# Fitting an antibody to the strands of CcmA

A surface made largely of β-strands poses a chemical problem: a binder must cover exposed hydrophobic side chains while accommodating the charged and polar groups among them. The target here is CcmA from Betaproteobacteria, a protein involved in cell shape determination, and the binder is an antibody Fv. Every structure and outcome below is computed, not measured.

Target sequence: MPAERLDAINSRIAEDAVFDGSLSTTEPDLGLRIDGTLHGPVYLGMGGTIHIGPKGVVLDTVIEADHILIEGQVRGTVLARQTLELTGTASLLGDVVYGTLLDVHAGAKLRGRIEYRPLVDEPEGA

Starting design: VH: QVQLVQSGAEVRKPGASVKVSCKASGDTPYFYVDSWVRQAPGQGLEWMGSILPVISKPAYAQKFQGRVTITADESTSTAYMELSSLRSEDTAIYYCARHALVDPESWSWGKGTLVTVSS VL: DIQMTQSPSTLSASIGDRVTITCRASEGIGDNLAWYQQKPGKAPKLLIYKASSLKSGAPSRFSGSGSGTDFTLTISSLQPDDFATYYCQQSGPLKHTFGGGTKLEIK

Modelled complex:
Amino acid sequence: MPAERLDAINSRIAEDAVFDGSLSTTEPDLGLRIDGTLHGPVYLGMGGTIHIGPKGVVLDTVIEADHILIEGQVRGTVLARQTLELTGTASLLGDVVYGTLLDVHAGAKLRGRIEYRPLVDEPEGA
Amino acid sequence: QVQLVQSGAEVRKPGASVKVSCKASGDTPYFYVDSWVRQAPGQGLEWMGSILPVISKPAYAQKFQGRVTITADESTSTAYMELSSLRSEDTAIYYCARHALVDPESWSWGKGTLVTVSS
Amino acid sequence: DIQMTQSPSTLSASIGDRVTITCRASEGIGDNLAWYQQKPGKAPKLLIYKASSLKSGAPSRFSGSGSGTDFTLTISSLQPDDFATYYCQQSGPLKHTFGGGTKLEIK
């Protein structure tokens, strides 16, 4: 995950916070850092980034963005329209879709289905 | 704006099966769910099940588990709901809806398909 | 499956009345609750999402409140167009549950 993309994250669920609800926005280029517990779905619009920190916990839900970085724990469905990265501390139980890049570091734990779905329909004859 | 076209009305005898189709056109969310909701005459809305076609993952209401099968064909943008072992209580209008996973405002509804179960 | 208990099942009211409809979830659902209006022969129409957010284009006399397990739809001053059936809906990513409905009738 490019450092400049992570530095642009502008919203955060703090380590001690428990968020029980949905987050949905079509506003472009938003970032969400999750250091606490999320029990509810997340949708970020075009250019959106979700960063689950090492202590972050996402439970029984679906998260969707262009770019997703997981260092913590996820139980659910992860829909990365472009890039998905799991660091060595990551644990994911569930299904994953990625569009351009899947980067799984040594030590990451992943159990479930992984599906490659290309991001863009190519014009005929391209 | 998604437009949903459902297959035509069906009449079935008890014990038979029925399969309703729902074809989408227009602007579809990048990742979407197709959901099936029925309404018997004079009764409330009842969610039957949904499918996330990108990973072919259905979910069903407990009441219909074992009798309902929901499938999708992404190449034709069409979802299907099949209900087996029909009985008179299954007489209802069956709606499909397409939506994004976490955007309640994204729900687009089909016009419904009347299924009549009678001897 | 999460159960949604909606009350009352039928409500009679006059034009201009303040109307309140309630919905209770069998377990905590945060703010993942929507309110729909349905008229005979038509598909349901979204009014409120995330418990309290008014859908674009919906009349401002509709409001929603609540979180967790107890939710309320309020119509501040009932209009003729508001006589319909109302449903609450809980949504997970793939699973959903509707309440039993409230038929709002003219008194």

Binder residues carry HC (heavy chain) or LC (light chain), and unprefixed residues belong to the target. Numbering is sequential along each chain. Each variant is compared with the current lead, initially the starting design.

## The edges of the site

LC Gly30 grazes Asp20, and LC Ser91 has no steady target contact. Does LC G30H/S91Q make this a weaker binder?

Prediction: Yes, much weaker. No reliable pose emerges, so contacts cannot explain the loss, though the larger side chains may crowd their loops.

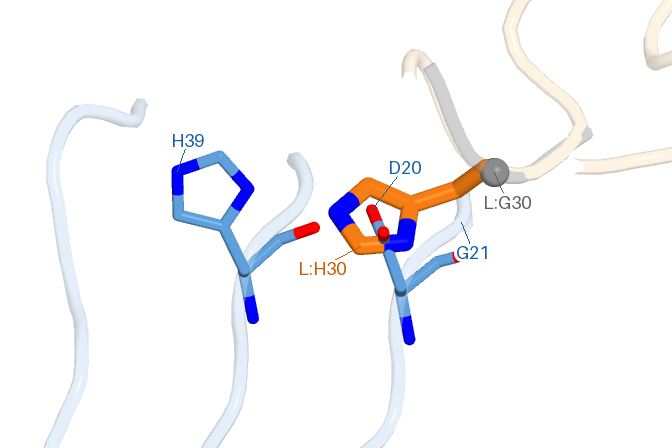
LC G30H near Asp20, Gly21 and His39, laid onto the earlier pose, with the old residue gray, the new one orange and the target blue. Each close-up shows one of several predicted models, with close polar atoms joined by dashes; the text goes by what most predictions agree on, which may be fewer bonds.

HC Asp27 makes no lasting target contact, and HC Ser56 only brushes Arg113. Could HC D27Q/S56E weaken the interaction?

Prediction: Unlikely; it should strengthen it, and this variant becomes the current lead. Neither new residue holds a steady contact in this model, and HC Ile55 stops packing on Arg113, so the contacts leave the gain unexplained.

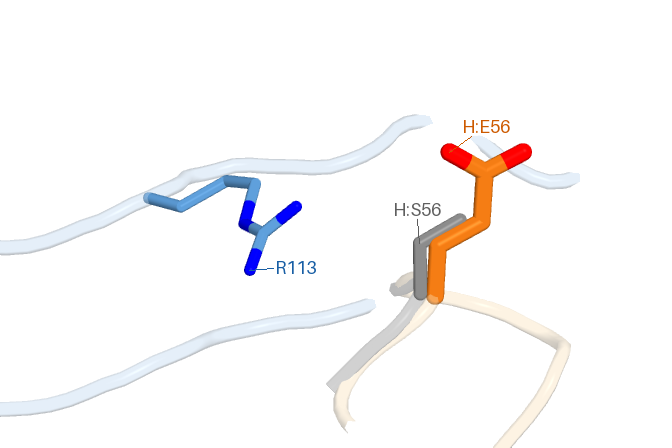
HC S56E beside Arg113.

## The heavy-chain loops

HC Tyr30 packs on Arg81 and Arg117, with a backbone hydrogen bond to the latter. HC Phe31 lies against Glu64, Leu79, Arg81, Val97 and Arg117. Is binding stronger or weaker with HC Y30M/F31Y?

Prediction: Weaker. HC Met30 rests on Arg81 and Leu119, and both positions lose Arg117, although HC Val54 and HC Val102 gain backbone hydrogen bonds to Arg117 and Ser24, respectively. Losing one ring may cost packing, or adding a hydroxyl to the other may suit its partly hydrophobic surroundings poorly.

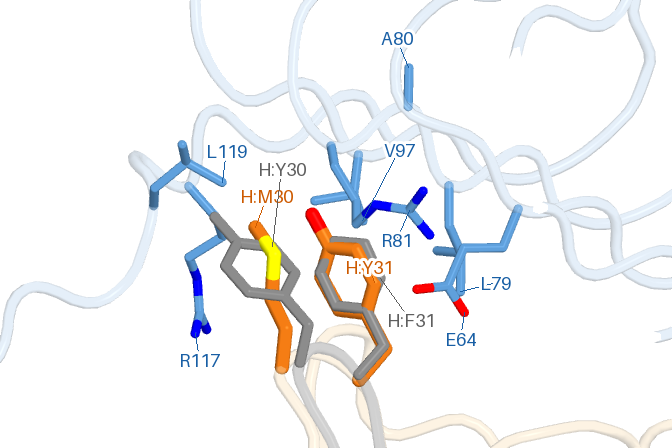
HC Y30M/F31Y among Glu64, Leu79, Arg81, Val97, Arg117 and Leu119.

HC Leu101 sits on Val62 and Leu79, while LC Asp31 skims Gly21 and Ser22. What does HC L101F/LC D31M do to affinity?

Prediction: It lowers it sharply. The complex cannot be modelled with confidence, and either replacement could be responsible.

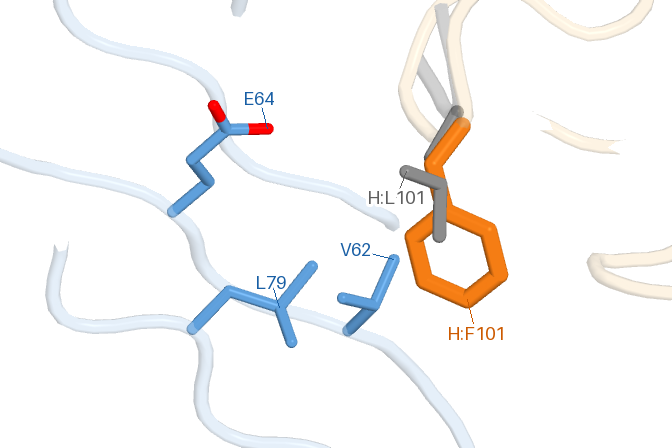
HC L101F with Val62, Glu64 and Leu79.

HC Tyr30 still engages Arg81 and Arg117. HC Ile55 packs on Asp95 and Glu115, and its backbone hydrogen-bonds to Arg113. Does HC Y30L/I55V leave binding intact?

Prediction: No, it impairs binding. HC Leu30 touches Arg81 and Leu119 but not Arg117, and HC Val55 loses only Glu115. HC Phe31 also leaves Arg117, and the salt bridge from HC Lys57 to Asp95 disappears. The smaller side chains probably fill this region less well.

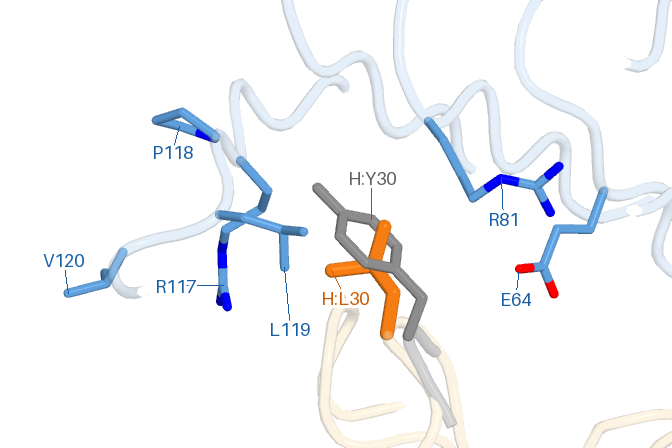
HC Y30L near Arg81, Arg117 and Leu119.

## The light chain near Ser22

LC Asn32 makes only glancing contact with Ser22. Does LC N32M improve affinity?

Prediction: Yes, affinity improves, making this the current lead. LC Met32 packs against Ser22 and Pro41. Its flexible, nonpolar side chain plausibly reaches a proline ring that the shorter, polar asparagine leaves uncovered.

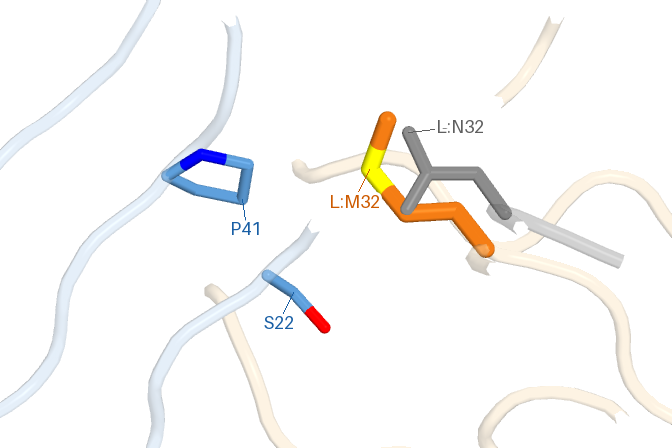
LC N32M beside Ser22 and Pro41.

In the current lead, LC Gly30 grazes Asp20, and LC Asp31 hydrogen-bonds to the side chain and backbone of Ser22. Does LC G30R/D31V make the binder weaker?

Prediction: Yes, far weaker. LC Arg30 packs on Asp20 and forms a salt bridge with it, but LC Val31 has no steady contact. Backbone groups of Ser22 and Val120 also lose hydrogen bonds from LC Lys50 and HC Tyr30, respectively. The loop may need glycine's flexibility, a polar residue next to it, or both.

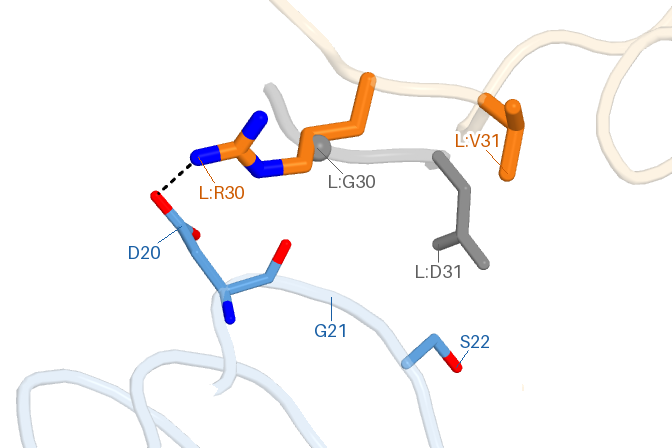
LC G30R/D31V facing Asp20, Gly21 and Ser22.

## The HC CDR3 loop and its neighbors

HC Leu101 rests on Val62 and Leu79. HC Val102 packs on Pro41 and Tyr43, with a backbone hydrogen bond to Ser24. Could HC L101F/V102Y weaken the interaction?

Prediction: Unlikely; it should strengthen it, and the variant takes over as the current lead. HC Phe101 spans Pro41, Val42, Val62 and Glu64, HC Tyr102 lies on Ser24 and Tyr43, and LC Met32 gains Gly40. The two rings probably cover the strands more fully. HC L101F also appeared alongside LC D31M, which casts suspicion on the methionine for that earlier loss.

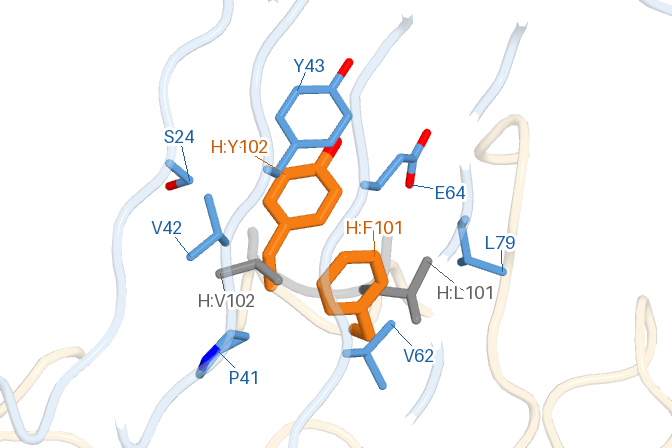
HC L101F/V102Y over Ser24, Pro41, Val42, Tyr43, Val62 and Glu64.

HC Glu56 now forms a salt bridge with Arg113, and HC Phe101 covers Pro41, Val42, Val62 and Glu64. Which word fits binding with HC E56S/F101L, stronger or weaker?

Prediction: Weaker. HC Ser56 merely brushes Arg113, and HC Leu101 returns to Val62 and Leu79. LC Met32 loses Gly40, and LC Lys50 trades its Ser22 hydrogen bond for one to Ser24. The missing charge pair and reduced coverage may both contribute.

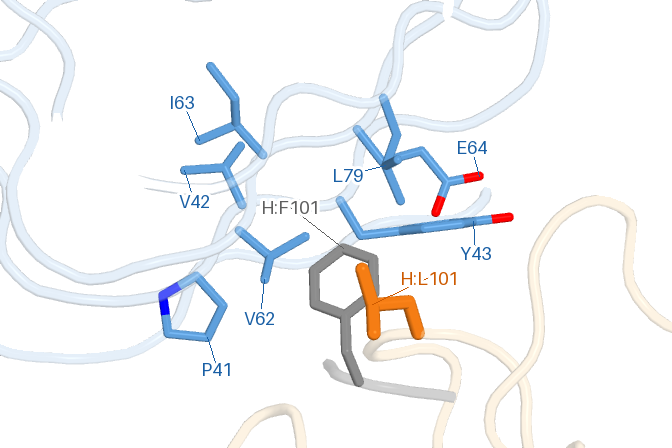
HC F101L near Pro41, Val42, Val62, Glu64 and Leu79.

HC Ile55 packs on Thr77 and Asp95 and keeps its backbone bond to Arg113. LC Pro93 sits against Pro41 and Val62. What does HC I55R/LC P93L do to affinity?

Prediction: It lowers it greatly. The pose shifts, with HC Arg55 retaining only Thr77 and LC Leu93 meeting Thr61 and Val62. The bridge from HC Lys57 to Asp95 breaks, and HC Phe101 loses Val42. Extra positive charge near Arg113, or the loss of proline's rigidity, could be the cause.

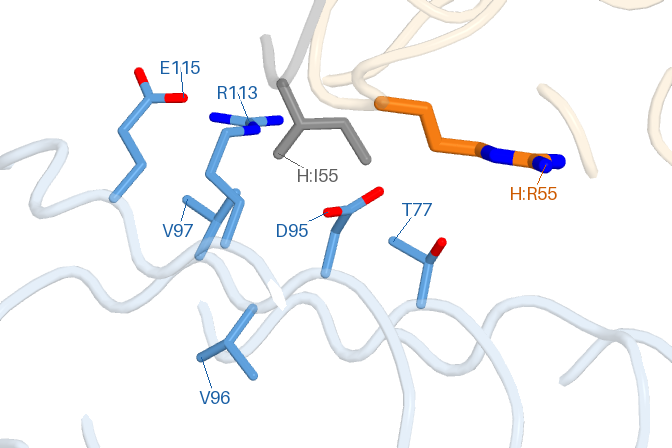
HC I55R near Thr77, Asp95, Arg113 and Glu115.

HC Phe31 contacts Glu64, Leu79 and Val97, while HC Tyr102 lies on Ser24 and Tyr43. Does HC F31Y/Y102V leave binding intact?

Prediction: No, it severely impairs it. HC Tyr31 adds Arg81 and Arg117, and HC Val102 exchanges Ser24 for Pro41. HC Phe101 gains Leu79 but loses Val42, and LC Met32 leaves Gly40. Extra contacts need not mean a better fit: the added hydroxyl or the missing ring may unsettle the packing.

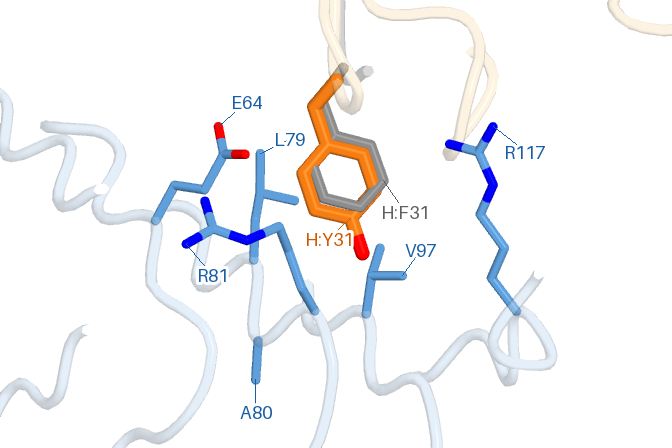
HC F31Y among Glu64, Leu79, Arg81, Val97 and Arg117.

Together, HC Phe101 and HC Tyr102 cover Ser24, Pro41, Val42, Tyr43, Val62 and Glu64. Does HC F101L/Y102P improve affinity?

Prediction: No, affinity drops. HC Pro102 packs on Pro41, Val42 and Tyr43, but HC Leu101 only skims its neighbors, and HC Glu56 loses its salt bridge. Without its aromatic rings, the loop probably sits less snugly.

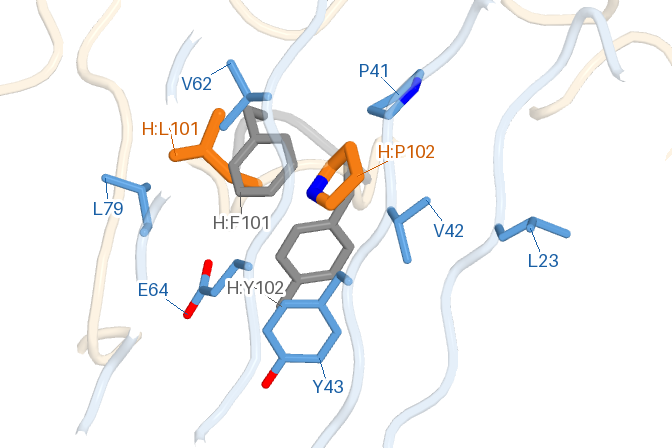
HC F101L/Y102P against Pro41, Val42, Tyr43, Val62 and Glu64.

## The flanks and the center

LC Ile29 grazes Asp20, and LC Asp31 now only brushes Asp20, Gly21 and Ser22. Does LC I29K/D31N make this a weaker binder?

Prediction: Not weaker, just about equivalent, so the current lead stays. Both new residues merely graze Asp20. LC Met32 swaps Gly40 for Ser22, LC Pro93 gains Thr61, and LC Lys50 loses its Ser22 bond. Asparagine preserves aspartate's size and polarity, which may be enough at this rim.

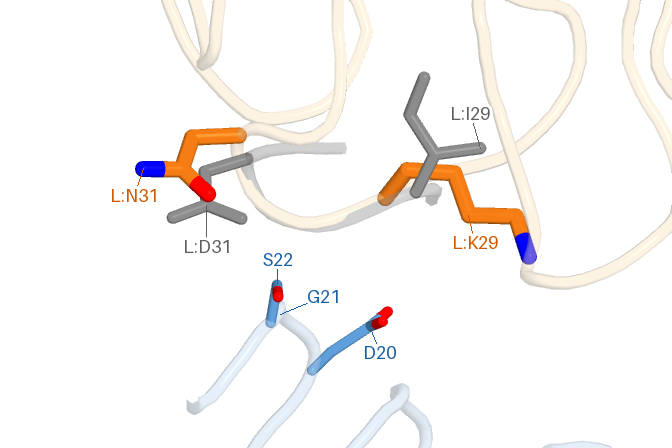
LC I29K/D31N beside Asp20, Gly21 and Ser22.

HC Tyr30 rests on Arg81 and Leu119, and HC Tyr102 on Ser24 and Tyr43. Could HC Y30V/Y102F weaken the interaction?

Prediction: Yes, it likely weakens it a great deal. HC Val30 keeps both partners, HC Phe102 keeps only Tyr43, and LC Lys50 loses its bond to Ser22. Valine may be too small, or the tyrosine hydroxyl may matter near Ser24, but these contact changes hardly explain so large a drop.

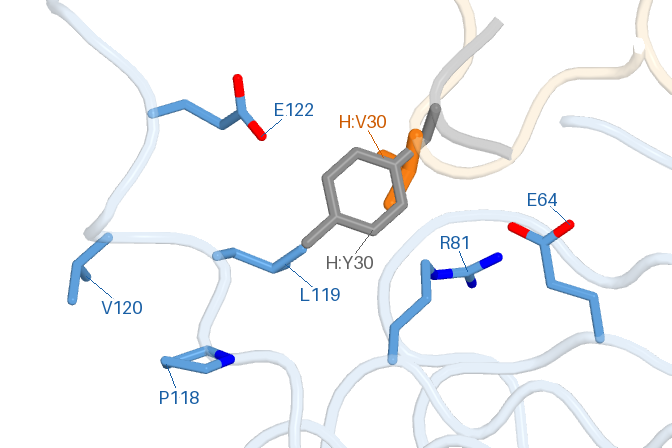
HC Y30V near Arg81, Leu119 and Val120.

HC Glu56 pairs with Arg113, and HC Phe101 spans Pro41, Val42, Val62 and Glu64. Is binding stronger or weaker with HC E56Y/F101M?

Prediction: Much weaker. HC Tyr56 only brushes Arg113, HC Met101 holds just Val62, and the light chain loses contacts with Gly40 and Ser22. A neutral ring cannot form the salt bridge, and methionine probably lacks the breadth to replace phenylalanine.

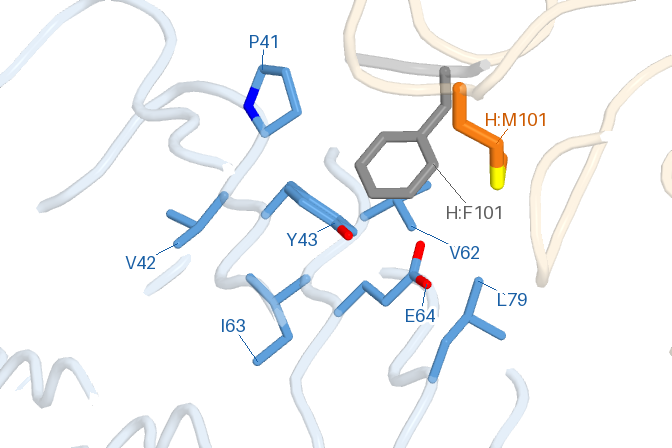
HC F101M near Pro41, Val42, Val62 and Glu64.

## The whole interface

The best design overall carries HC D27Q/S56E/L101F/V102Y and LC N32M. It has a confidently modelled interface and is predicted to bind far better than the starting design.

Final design: VH: QVQLVQSGAEVRKPGASVKVSCKASGQTPYFYVDSWVRQAPGQGLEWMGSILPVIEKPAYAQKFQGRVTITADESTSTAYMELSSLRSEDTAIYYCARHAFYDPESWSWGKGTLVTVSS VL: DIQMTQSPSTLSASIGDRVTITCRASEGIGDMLAWYQQKPGKAPKLLIYKASSLKSGAPSRFSGSGSGTDFTLTISSLQPDDFATYYCQQSGPLKHTFGGGTKLEIK

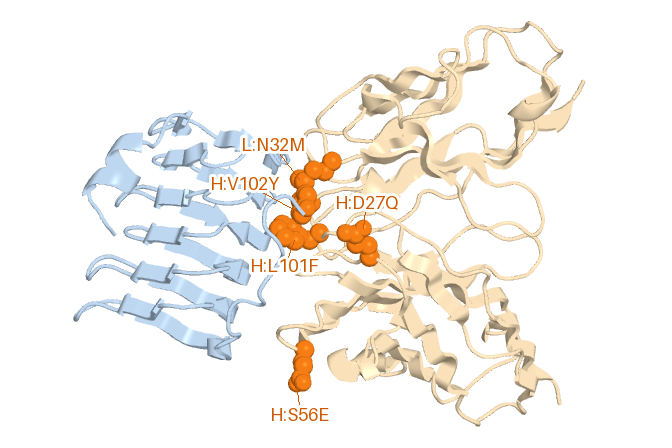
The final complex, with the target pale blue, the binder pale orange and side chains that differ from the start as orange spheres.

The predictions favor broad packing bordered by complementary charges. HC Phe101 covers Pro41, Val42, Val62 and Glu64, HC Tyr102 meets Ser24 and Tyr43, and nonpolar LC Met32 and LC Pro93 fill in around Gly40, Pro41 and Val62. The rings of HC Tyr30 and HC Phe31 extend the packing toward Arg81, Leu119, Leu79 and Val97, with HC Val54 and HC Ile55 alongside. Acidic HC Glu56 and HC Glu74 pair with Arg113 and Arg117, and basic HC Lys57 with Asp95.

The predictions also favor keeping LC Gly30 and a small polar residue at LC position 31. They disfavor replacing the heavy-chain aromatics, removing the charge at HC position 56, or disturbing HC Ile55 and LC Pro93. Only LC N32M is tested alone, so the other preferences are inferences from paired replacements.